Minibinder variants against an archaeal PIN domain nuclease

Target sequence, from an archaeal PIN domain nuclease: MAKASGIVVVDTYAIMADLLGQATPPAVNVLESIRVGDTRGILHYLIIYELTYHWRKGRLPFHDENELLEFIGTYFDVINLNPKIAVEAAQIKVKGDQMLKQASEKILKRRKLSVSDATSIALAKALKAPIVTGDADLMYVARKMDVQILW

Starting design, a minibinder of 85 residues: NEDEADAELRAVLERSVAAMDATLRRMADPGLSPEEKEELFERQAGVVAYLMHNLRQSRASTPVPFEVQRSVFLAMRDAKRLLKQ

Here is the predicted structure of the unmutated complex.
């Protein structure tokens, strides 16, 4: 099996959906490519925060903290945030909140872009990489900022 | 026939688990060259891809049981560790 040089940003939604059998066929294909090492799946550390939160709430089937961290480290590359990415993410959140408020769908109008979602977009823009996610808020804003979504 | 499909899926699972275990045992040989280790790692990835593809296509395996998902991630984890030795 030949290795691909592609890079994708992956978020909490995609990881949980895959584990629960709820990811779409395009997302499954990318996540399978990541699993076998053909594609680099990139996480920022806020995704680890969110996965841990969901695990502690009983929504993920990991036995303990070490298993969760081993799962992450086996499949994904974790990127620490630097100050430039943080500045970009904050600016994206300001614009993204305005975009959601001006959306035609009532559900989106009531939403704000999370810090984690804004960080995912900032990282994807810096890496010139798509995002794997089914999160409606993230998808809406990312597309308006010309970031490709795989779902 | 559902019974035949279930039997085929069970056979795929059994063969894949055996192949993943055998590959790990071969990768553990300290006499392997780096090229031989890389070839075995790619074989492991291929077995994993085959297994997951078959399980996801089956109407009897949605979602893929977590114990199977755990076996797959452990098989890849162990292969990656051995590749680095």
């Amino acid at each position: 099996m030949a290795k691909a040089s592609g890079i994708v940003v992956v978020d909490t939604y995609a990881i949980m959906a895959d584990l629960l059998g709820q990811a779409t066929p395009p997302a499954v294909n990318v996540l399978e490519s990541i699993r076998v090492g053909d594609t680099r799946g990139i996480l920022h550390y806020l995704i680890i925060y969110e996965l841990t939160y969901h695990w502690r709430k009983g929504r993920l089937p990991f036995h303990d903290e070490n298993e969760l961290l081993e799962f992450i480290g086996t499949y994904f590359d974790v990127i620490n945030l630097n100050p430039k990415i943080a500045v970009e993410a904050a600016q994206i959140k300001v614009k993204g909140d305005q975009m959601l408020k001006q959306a035609s769908e009532k559900i989106l109008k009531r939403r704000k872009l999370s810090v984690s979602d804004a960080t995912s977009i900032a990282l994807a823009k810096a890496l010139k990489a798509p995002i794997v996610t089914g999160d409606a808020d993230l998808m809406y804003v990312a597309r308006k900022m010309d970031v490709q979504i795989l779902w | 026939n559902e019974d035949e499909a279930d039997a085929e899926l069970r056979a795929v699972l059994e063969r894949s688990v055996a192949a993943m275990d055998a590959t790990l045992r071969r990768m553990a040989d300290p006499g392997l060259s780096p090229e031989e280790k890389e070839e075995l790692f790619e074989r492991q990835a291929g077995v994993v891809a085959y297994l997951m593809h078959n399980l996801r296509q089956s109407r009897a395996s949605t979602p893929v049981p977590f114990e199977v998902q755990r076996s797959v991630f452990l098989a890849m984890r162990d292969a990656k560790r051995l590749l680095k030795q």

The site on the target combined nonpolar surface (Leu19, Leu20, Val36, Pro61, Phe71 and Tyr75) with the acidic residues Asp18, Glu32, Glu67 and Glu70 and the basic Arg35. The starting binder met it with its second and third helices. All structures and binding effects described here were predicted by computation, and none was measured in a laboratory. Each variant was made from, and compared with, the best design so far, called the incumbent.

The first variant changed glutamate 35 to alanine and leucine 55 to histidine, and predicted affinity rose. Neither position, both in the binder's second helix, held a steady contact with the target before or after. Binder Phe73 gained packing against target Thr74, but the contacts did not reveal how the mutations helped or which mattered. Both were carried forward.

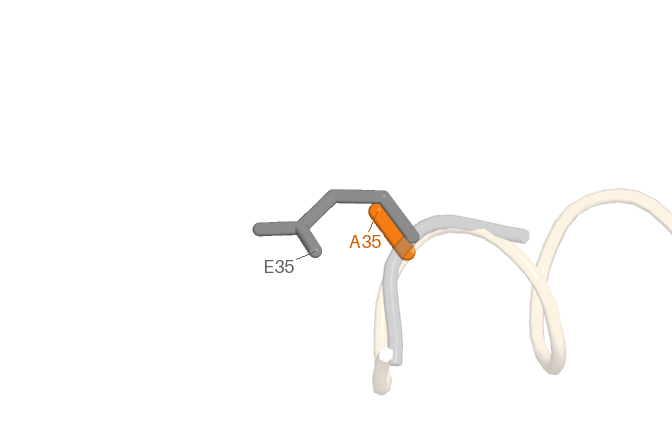
Glutamate 35 to alanine, with the old side chain gray and the new one orange; target residues, blue in close-ups, are too distant to appear. Each close-up shows one of several predicted models, with close polar atoms joined by dashes; the text follows the consensus of the predictions, so the two can differ.

Changing methionine 52 to arginine and glutamine 69 to serine was strongly disfavored by the calculation. Binder Met52 had rested against target Arg35, while Gln69, in the third helix, had touched target Leu19 and hydrogen-bonded to its backbone. The variant could not be placed reliably on the target. An arginine beside target Arg35 may have caused charge repulsion, although that mutation was not tested alone.

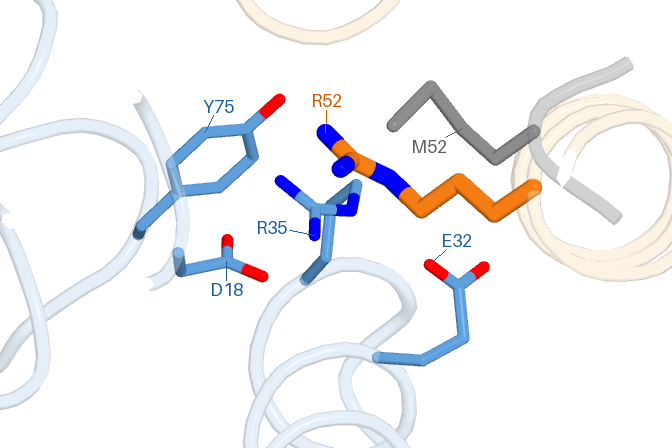
Methionine 52 to arginine, overlaid on the earlier pose, with target Asp18, Glu32, Arg35 and Tyr75.

With arginine 56 changed to tyrosine, predicted affinity fell sharply. From the second helix, Arg56 had formed salt bridges with target Asp18 and Glu32, despite the like charge of target Arg35 nearby. Tyrosine kept the packing against target Val28 and hydrogen-bonded to Asp18, but its neutral ring could form no salt bridge, which probably explained the loss. Elsewhere, binder Phe66 gained contact with target Phe62, and binder Phe73 lost contact with target Thr74.

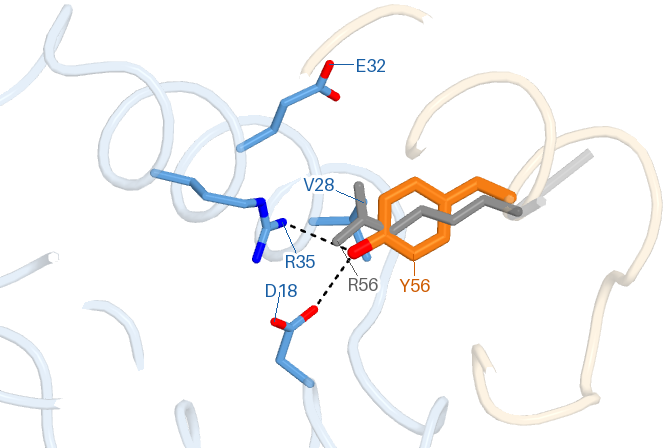
Arginine 56 to tyrosine, with target Asp18, Val28, Glu32 and Arg35.

The combination of arginine 77 to glutamate and lysine 80 to isoleucine was predicted to diminish binding greatly. In the third helix, Arg77 had paired with target Glu70 and lain against target Thr74, whose backbone accepted a hydrogen bond from binder Lys80. No dependable bound arrangement emerged. Either mutation could have been responsible, since glutamate would face another acid and an isoleucine side chain cannot donate a hydrogen bond.

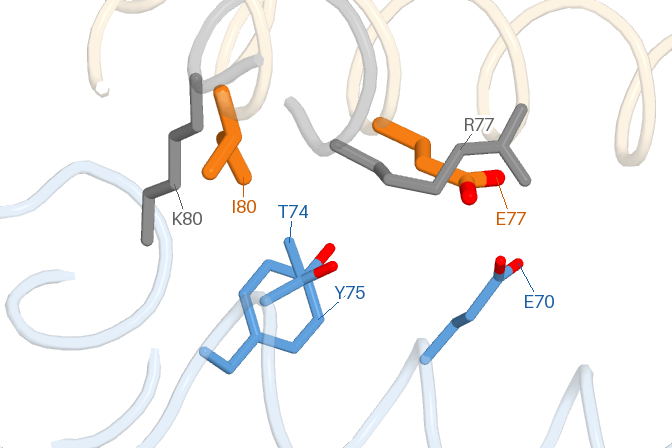
Arginine 77 to glutamate and lysine 80 to isoleucine, overlaid on the earlier pose, with target Glu70, Thr74 and Tyr75.

Mutating glutamine 69 to arginine caused a large fall in predicted affinity. Glutamine had both packed against target Leu19 and bonded to its backbone, whereas the arginine variant had no well-defined placement. Arginine can also donate hydrogen bonds, so its extra length or its charge was the likelier difficulty beside this nonpolar residue.

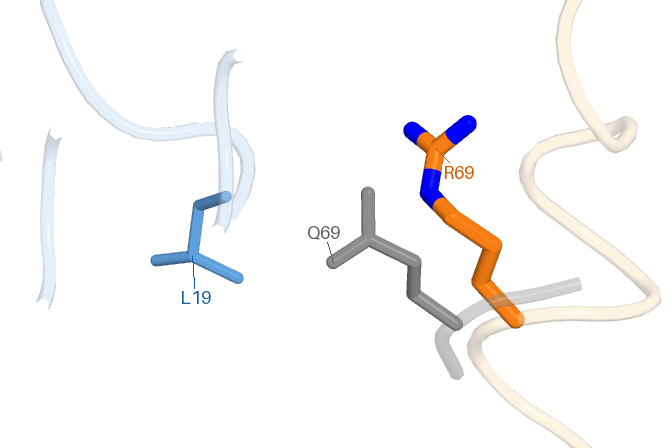
Glutamine 69 to arginine, overlaid on the earlier pose, with target Leu19.

The calculation disfavored arginine 81 to leucine. Binder Arg81 had shared target Glu70 with binder Arg77, each forming a salt bridge, and leucine made no lasting contact in its place. This suggested that the additional positive charge was useful even though the acid had another partner.

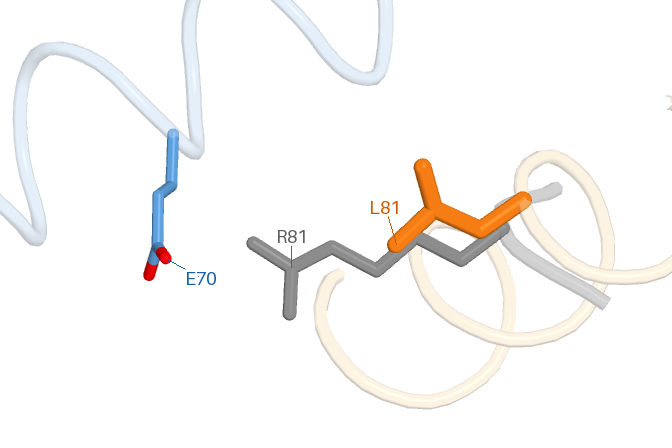
Arginine 81 to leucine, with target Glu70.

When phenylalanine 73 was changed to methionine and lysine 80 to tyrosine, predicted affinity fell steeply. Binder Phe73 had nestled among target Glu67, Glu70, Phe71, Thr74 and Tyr75, and binder Lys80 had bonded to the Thr74 backbone. The new complex was too uncertain to assign contacts. Flexible methionine may have filled the ring's space poorly, but its effect could not be separated from that of replacing the lysine.

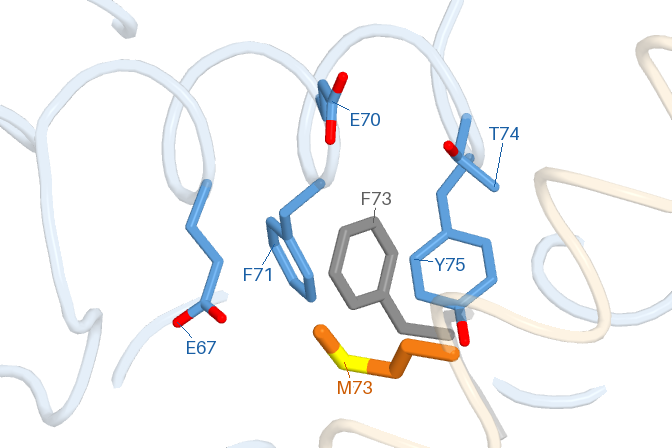
Phenylalanine 73 to methionine, overlaid on the earlier pose, with target Glu67, Glu70, Phe71, Thr74 and Tyr75.

Phenylalanine 66 to valine, together with arginine 81 to lysine, was predicted to diminish binding. Valine still touched target Pro61, lysine kept the salt bridge with target Glu70, and binder Met52 gained contact with target Glu32. The contacts therefore offered no clear explanation, though the smaller valine may have covered less of the target's loop.

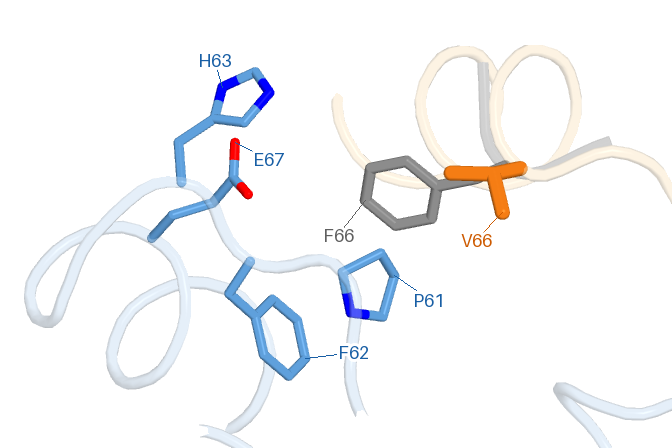
Phenylalanine 66 to valine, with target Pro61, Phe62, His63 and Glu67.

A variant carrying valine 72 to alanine and phenylalanine 73 to tyrosine was heavily disfavored by the calculation. Binder Val72 had leaned on target Arg35, and binder Phe73 had been closely surrounded by target Phe71 and its neighbors. The variant found no convincing position on the target. Alanine may have given up useful packing, or the tyrosine hydroxyl may have lacked room or a bonding partner.

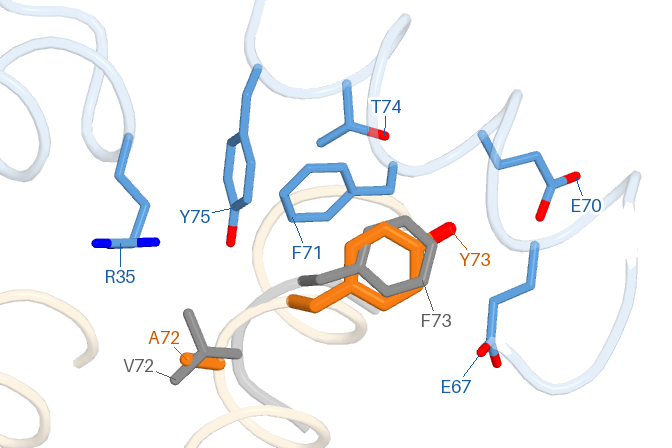
Phenylalanine 73 to tyrosine and valine 72 to alanine, overlaid on the earlier pose, with target residues including Arg35, Phe71 and Tyr75.

Predicted affinity fell a long way with arginine 77 to histidine. Arginine had supplied a salt bridge to target Glu70 and packing against target Thr74, and with histidine the binding mode became uncertain. Histidine is shorter and mostly uncharged at neutral pH, so this single mutation suggested a need for reach, positive charge or both.

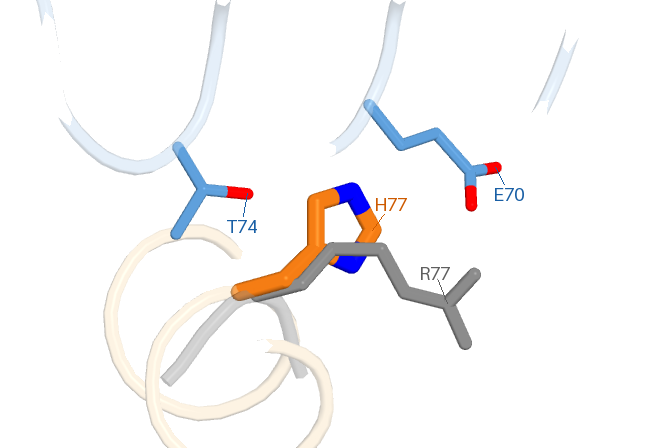
Arginine 77 to histidine, with target Glu70 and Thr74.

Combining arginine 56 to tyrosine with arginine 77 to histidine was predicted to diminish binding severely. The arginines had formed salt bridges with target Asp18 and Glu32 from one helix and target Glu70 from the other, and no reliable complex was obtained without them. Each mutation had been strongly disfavored alone, and neither compensated for the other.

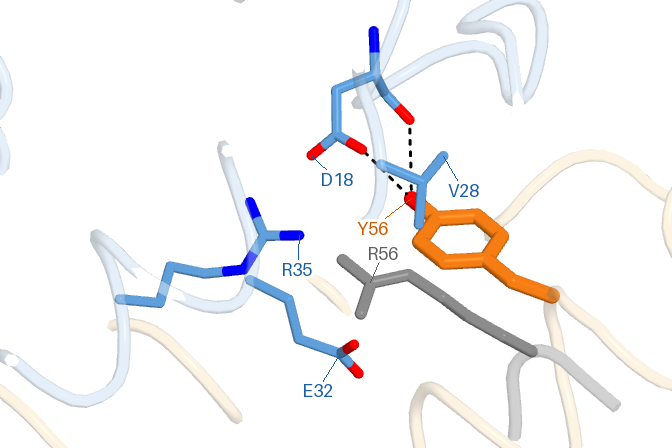
Arginine 56 to tyrosine, shown with target Asp18, Val28, Glu32 and Arg35.

Proline 65 to lysine was predicted to boost binding greatly. Proline, near the start of the third helix, had made no steady contact, whereas lysine lay against target Leu20 and hydrogen-bonded to its backbone. Binder His55 and Thr62 also came to rest on Leu20, and His55 bonded to the backbone of target Leu19. In exchange, binder Pro63 left Leu20, binder Val48 left target Arg35, and binder Arg56 lost its salt bridge with target Asp18.

Lysine has a hydrocarbon stem and a hydrogen-bonding tip, which plausibly suited a leucine with accessible backbone. Removing the rigid proline may also have let the neighboring residues settle differently. This variant became the incumbent.

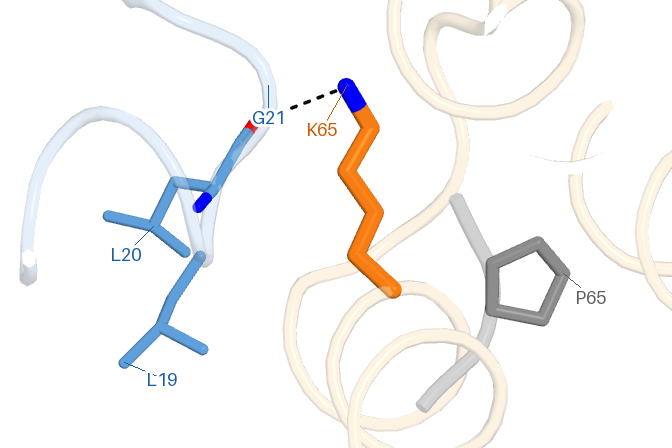
Proline 65 to lysine, with target Leu19, Leu20 and Gly21.

Threonine 23 to isoleucine and proline 34 to serine left predicted affinity essentially unchanged. These positions, in the binder's first and second helices, had no steady contact with the target in either form, consistent with the neutral result. Neither mutation was kept.

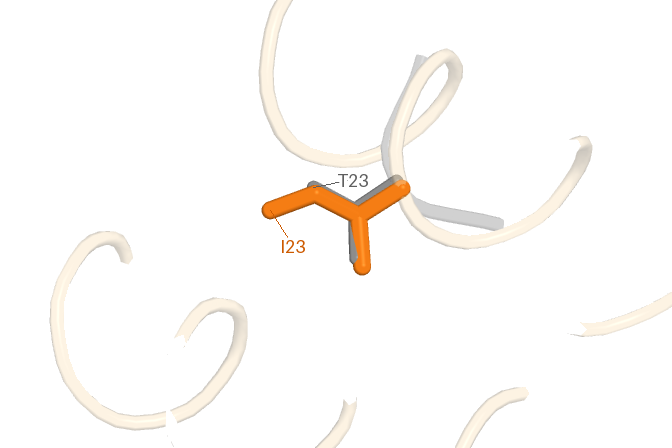
Threonine 23 to isoleucine, with no target residue near enough to be drawn.

The calculation disfavored glutamine 69 to phenylalanine paired with arginine 77 to asparagine. In the incumbent, Gln69 had bonded to the backbones of target Asp18 and Leu19. Phenylalanine lost those bonds while packing against both residues and target Pro61 and Phe71. Asparagine exchanged the salt bridge with target Glu70 for a hydrogen bond to target Thr74. Binder Phe73 gained contact with target Phe62, but binder Thr62, Lys65 and Phe66 all stopped packing against target Leu20. The new contacts apparently did not repay these combined losses.

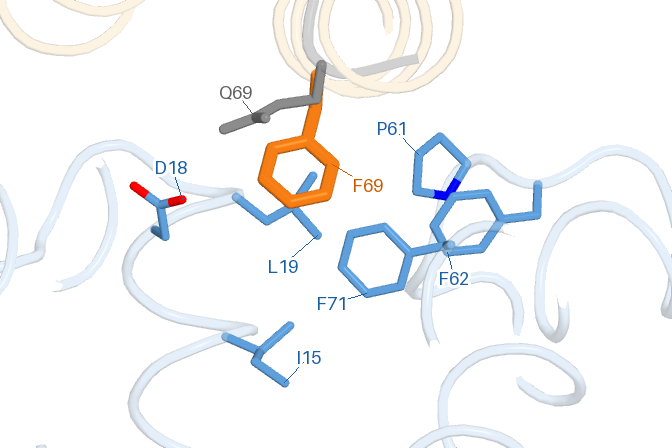
Glutamine 69 to phenylalanine, with target Ile15, Asp18, Leu19, Pro61, Phe62 and Phe71.

Predicted affinity rose with phenylalanine 66 to leucine and glutamine 69 to serine. Leucine retained contact with target Leu19, Leu20 and Pro61 while giving up target Arg59 and Leu60. Serine kept the packing and backbone hydrogen bond at Leu19, though not the bond to target Asp18, and binder Phe73 gained contact with target Phe62. The smaller side chains may have allowed a better fit, but neither could be credited alone. Both were carried forward. Serine had earlier been disfavored alongside binder Arg52, so its company evidently mattered.

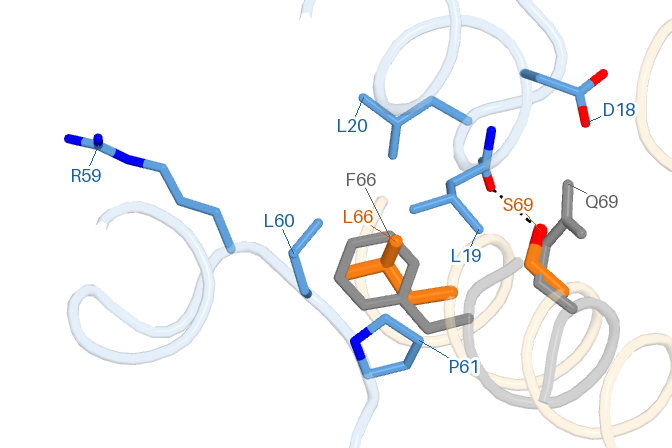
Phenylalanine 66 to leucine and glutamine 69 to serine, with target residues including Asp18, Leu19, Leu20 and Pro61.

Changing leucine 66 back to phenylalanine and serine 69 to glycine was predicted to diminish binding. The ring regained target Arg59 and Leu60 but lost target Leu19. Glycine only grazed Leu19 and made no hydrogen bond to it, although binder His55 picked up packing there. The missing bond, glycine's low helix propensity or the return of the larger ring could each have contributed.

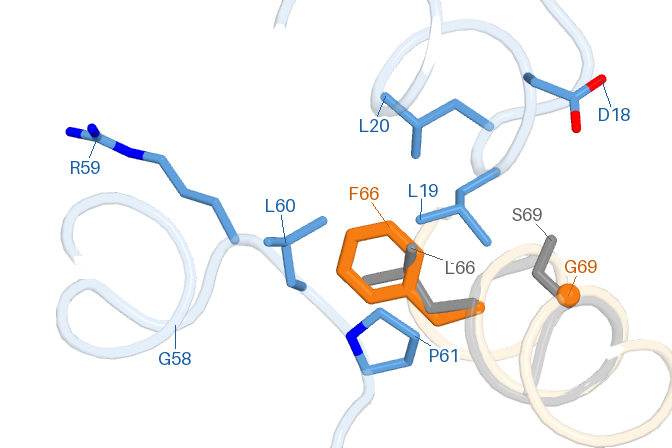
Leucine 66 to phenylalanine and serine 69 to glycine, with target residues including Leu19, Leu20, Arg59, Leu60 and Pro61.

Arginine 70 to glutamine with phenylalanine 73 to lysine brought a steep fall in predicted affinity. Binder Arg70 had lain against target Pro61 and His63, hydrogen-bonded to His63 and formed a salt bridge with target Glu67. Binder Phe73 had contacted target Phe62, Glu70, Phe71 and Thr74. The variant's placement was unresolved, perhaps because it removed a charge from beside an acid and introduced one among aromatic rings.

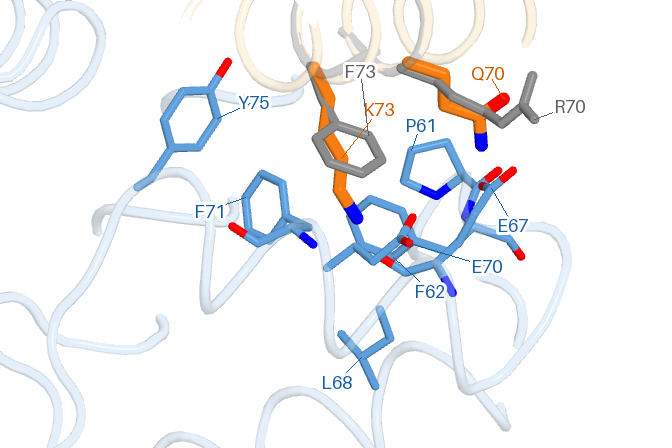
Phenylalanine 73 to lysine and arginine 70 to glutamine, overlaid on the earlier pose, with target residues including Pro61, Phe62, Glu67 and Phe71.

The calculation was roughly indifferent to glutamate 38 to leucine combined with histidine 55 to asparagine. Leucine lost the glutamate's packing and backbone hydrogen bond at target Met1. Histidine had bonded to target Leu19 and touched target Leu20, whereas asparagine merely brushed target Leu19 and Gly21. Binder Met52 also left target Arg35, and Leu20 lost its contact with binder Thr62 and its hydrogen bond from binder Lys65. The contacts did not explain why these losses cost so little. The incumbent stayed.

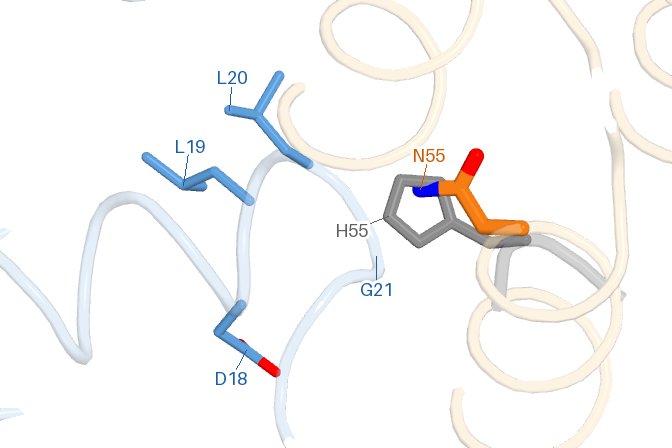
Histidine 55 to asparagine, with target Asp18, Leu19, Leu20 and Gly21.

With lysine 65 changed to arginine and leucine 74 to alanine, predicted affinity fell. Arginine kept the hydrogen bond to the backbone of target Leu20 but not the packing, and alanine lost only a glancing contact with target Glu67. Binder Lys80 gained packing against target Thr74 and Tyr75. However, binder His55 lost its bond to target Leu19, binder Thr62 left Leu20, and binder Met52 left target Arg35. Arginine's broader tip may have fitted less well, though an effect of the alanine could not be excluded.

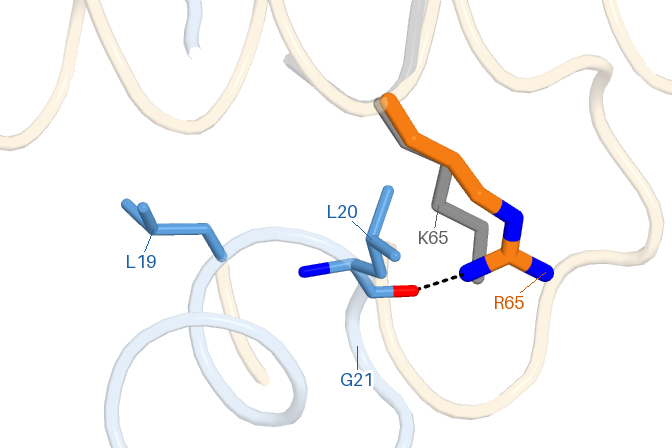
Lysine 65 to arginine, with target Leu19, Leu20 and Gly21.

The best design overall carried glutamate 35 to alanine, leucine 55 to histidine, proline 65 to lysine, phenylalanine 66 to leucine and glutamine 69 to serine. The calculation strongly favored it over the starting design, and its interface was predicted with confidence.

Final sequence: NEDEADAELRAVLERSVAAMDATLRRMADPGLSPAEKEELFERQAGVVAYLMHNHRQSRASTPVKLEVSRSVFLAMRDAKRLLKQ

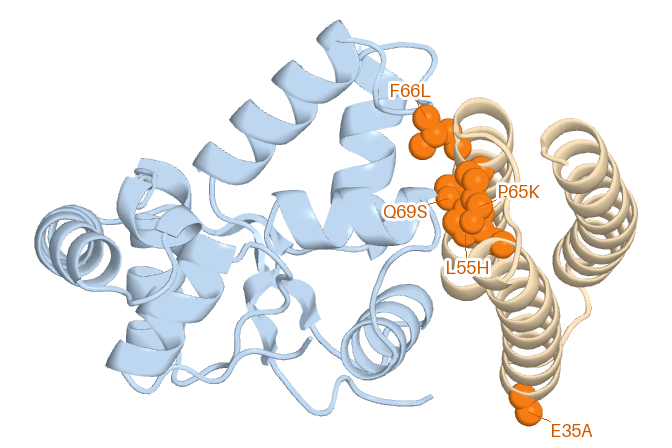
The whole final complex, with the target pale blue, the binder pale orange and side chains that differ from the start as orange spheres.

The predictions favored a binder that met this target's acids with long, positive side chains: Arg56 at target Glu32, Arg77 and Arg81 at target Glu70, and Arg70 at target Glu67. Single mutations supported the first three, while Arg70 was changed only in a pair. The same caution applied to binder Phe73, whose ring sat against target Phe62 and Phe71, and to binder Lys80, which bonded to the backbones of target Arg35 and Thr74, although every variant replacing either was strongly disfavored. Binder Phe41, Met52 and Met76 added nonpolar packing around target Arg35 and Val36, but their individual worth went untested.

Around target Leu19 and Leu20, the predictions favored packing combined with hydrogen bonds to the backbone. Binder Lys65 was the clearest case, followed by the pairing of a medium-sized nonpolar Leu66 with a small polar Ser69. They argued against neutral or acidic replacements for the salt-bridging arginines and against arginine at binder position 69. Less directly, from paired mutations, they also argued against arginine at binder positions 52 and 65, valine at 66, phenylalanine or glycine at 69, and methionine, tyrosine or lysine at 73.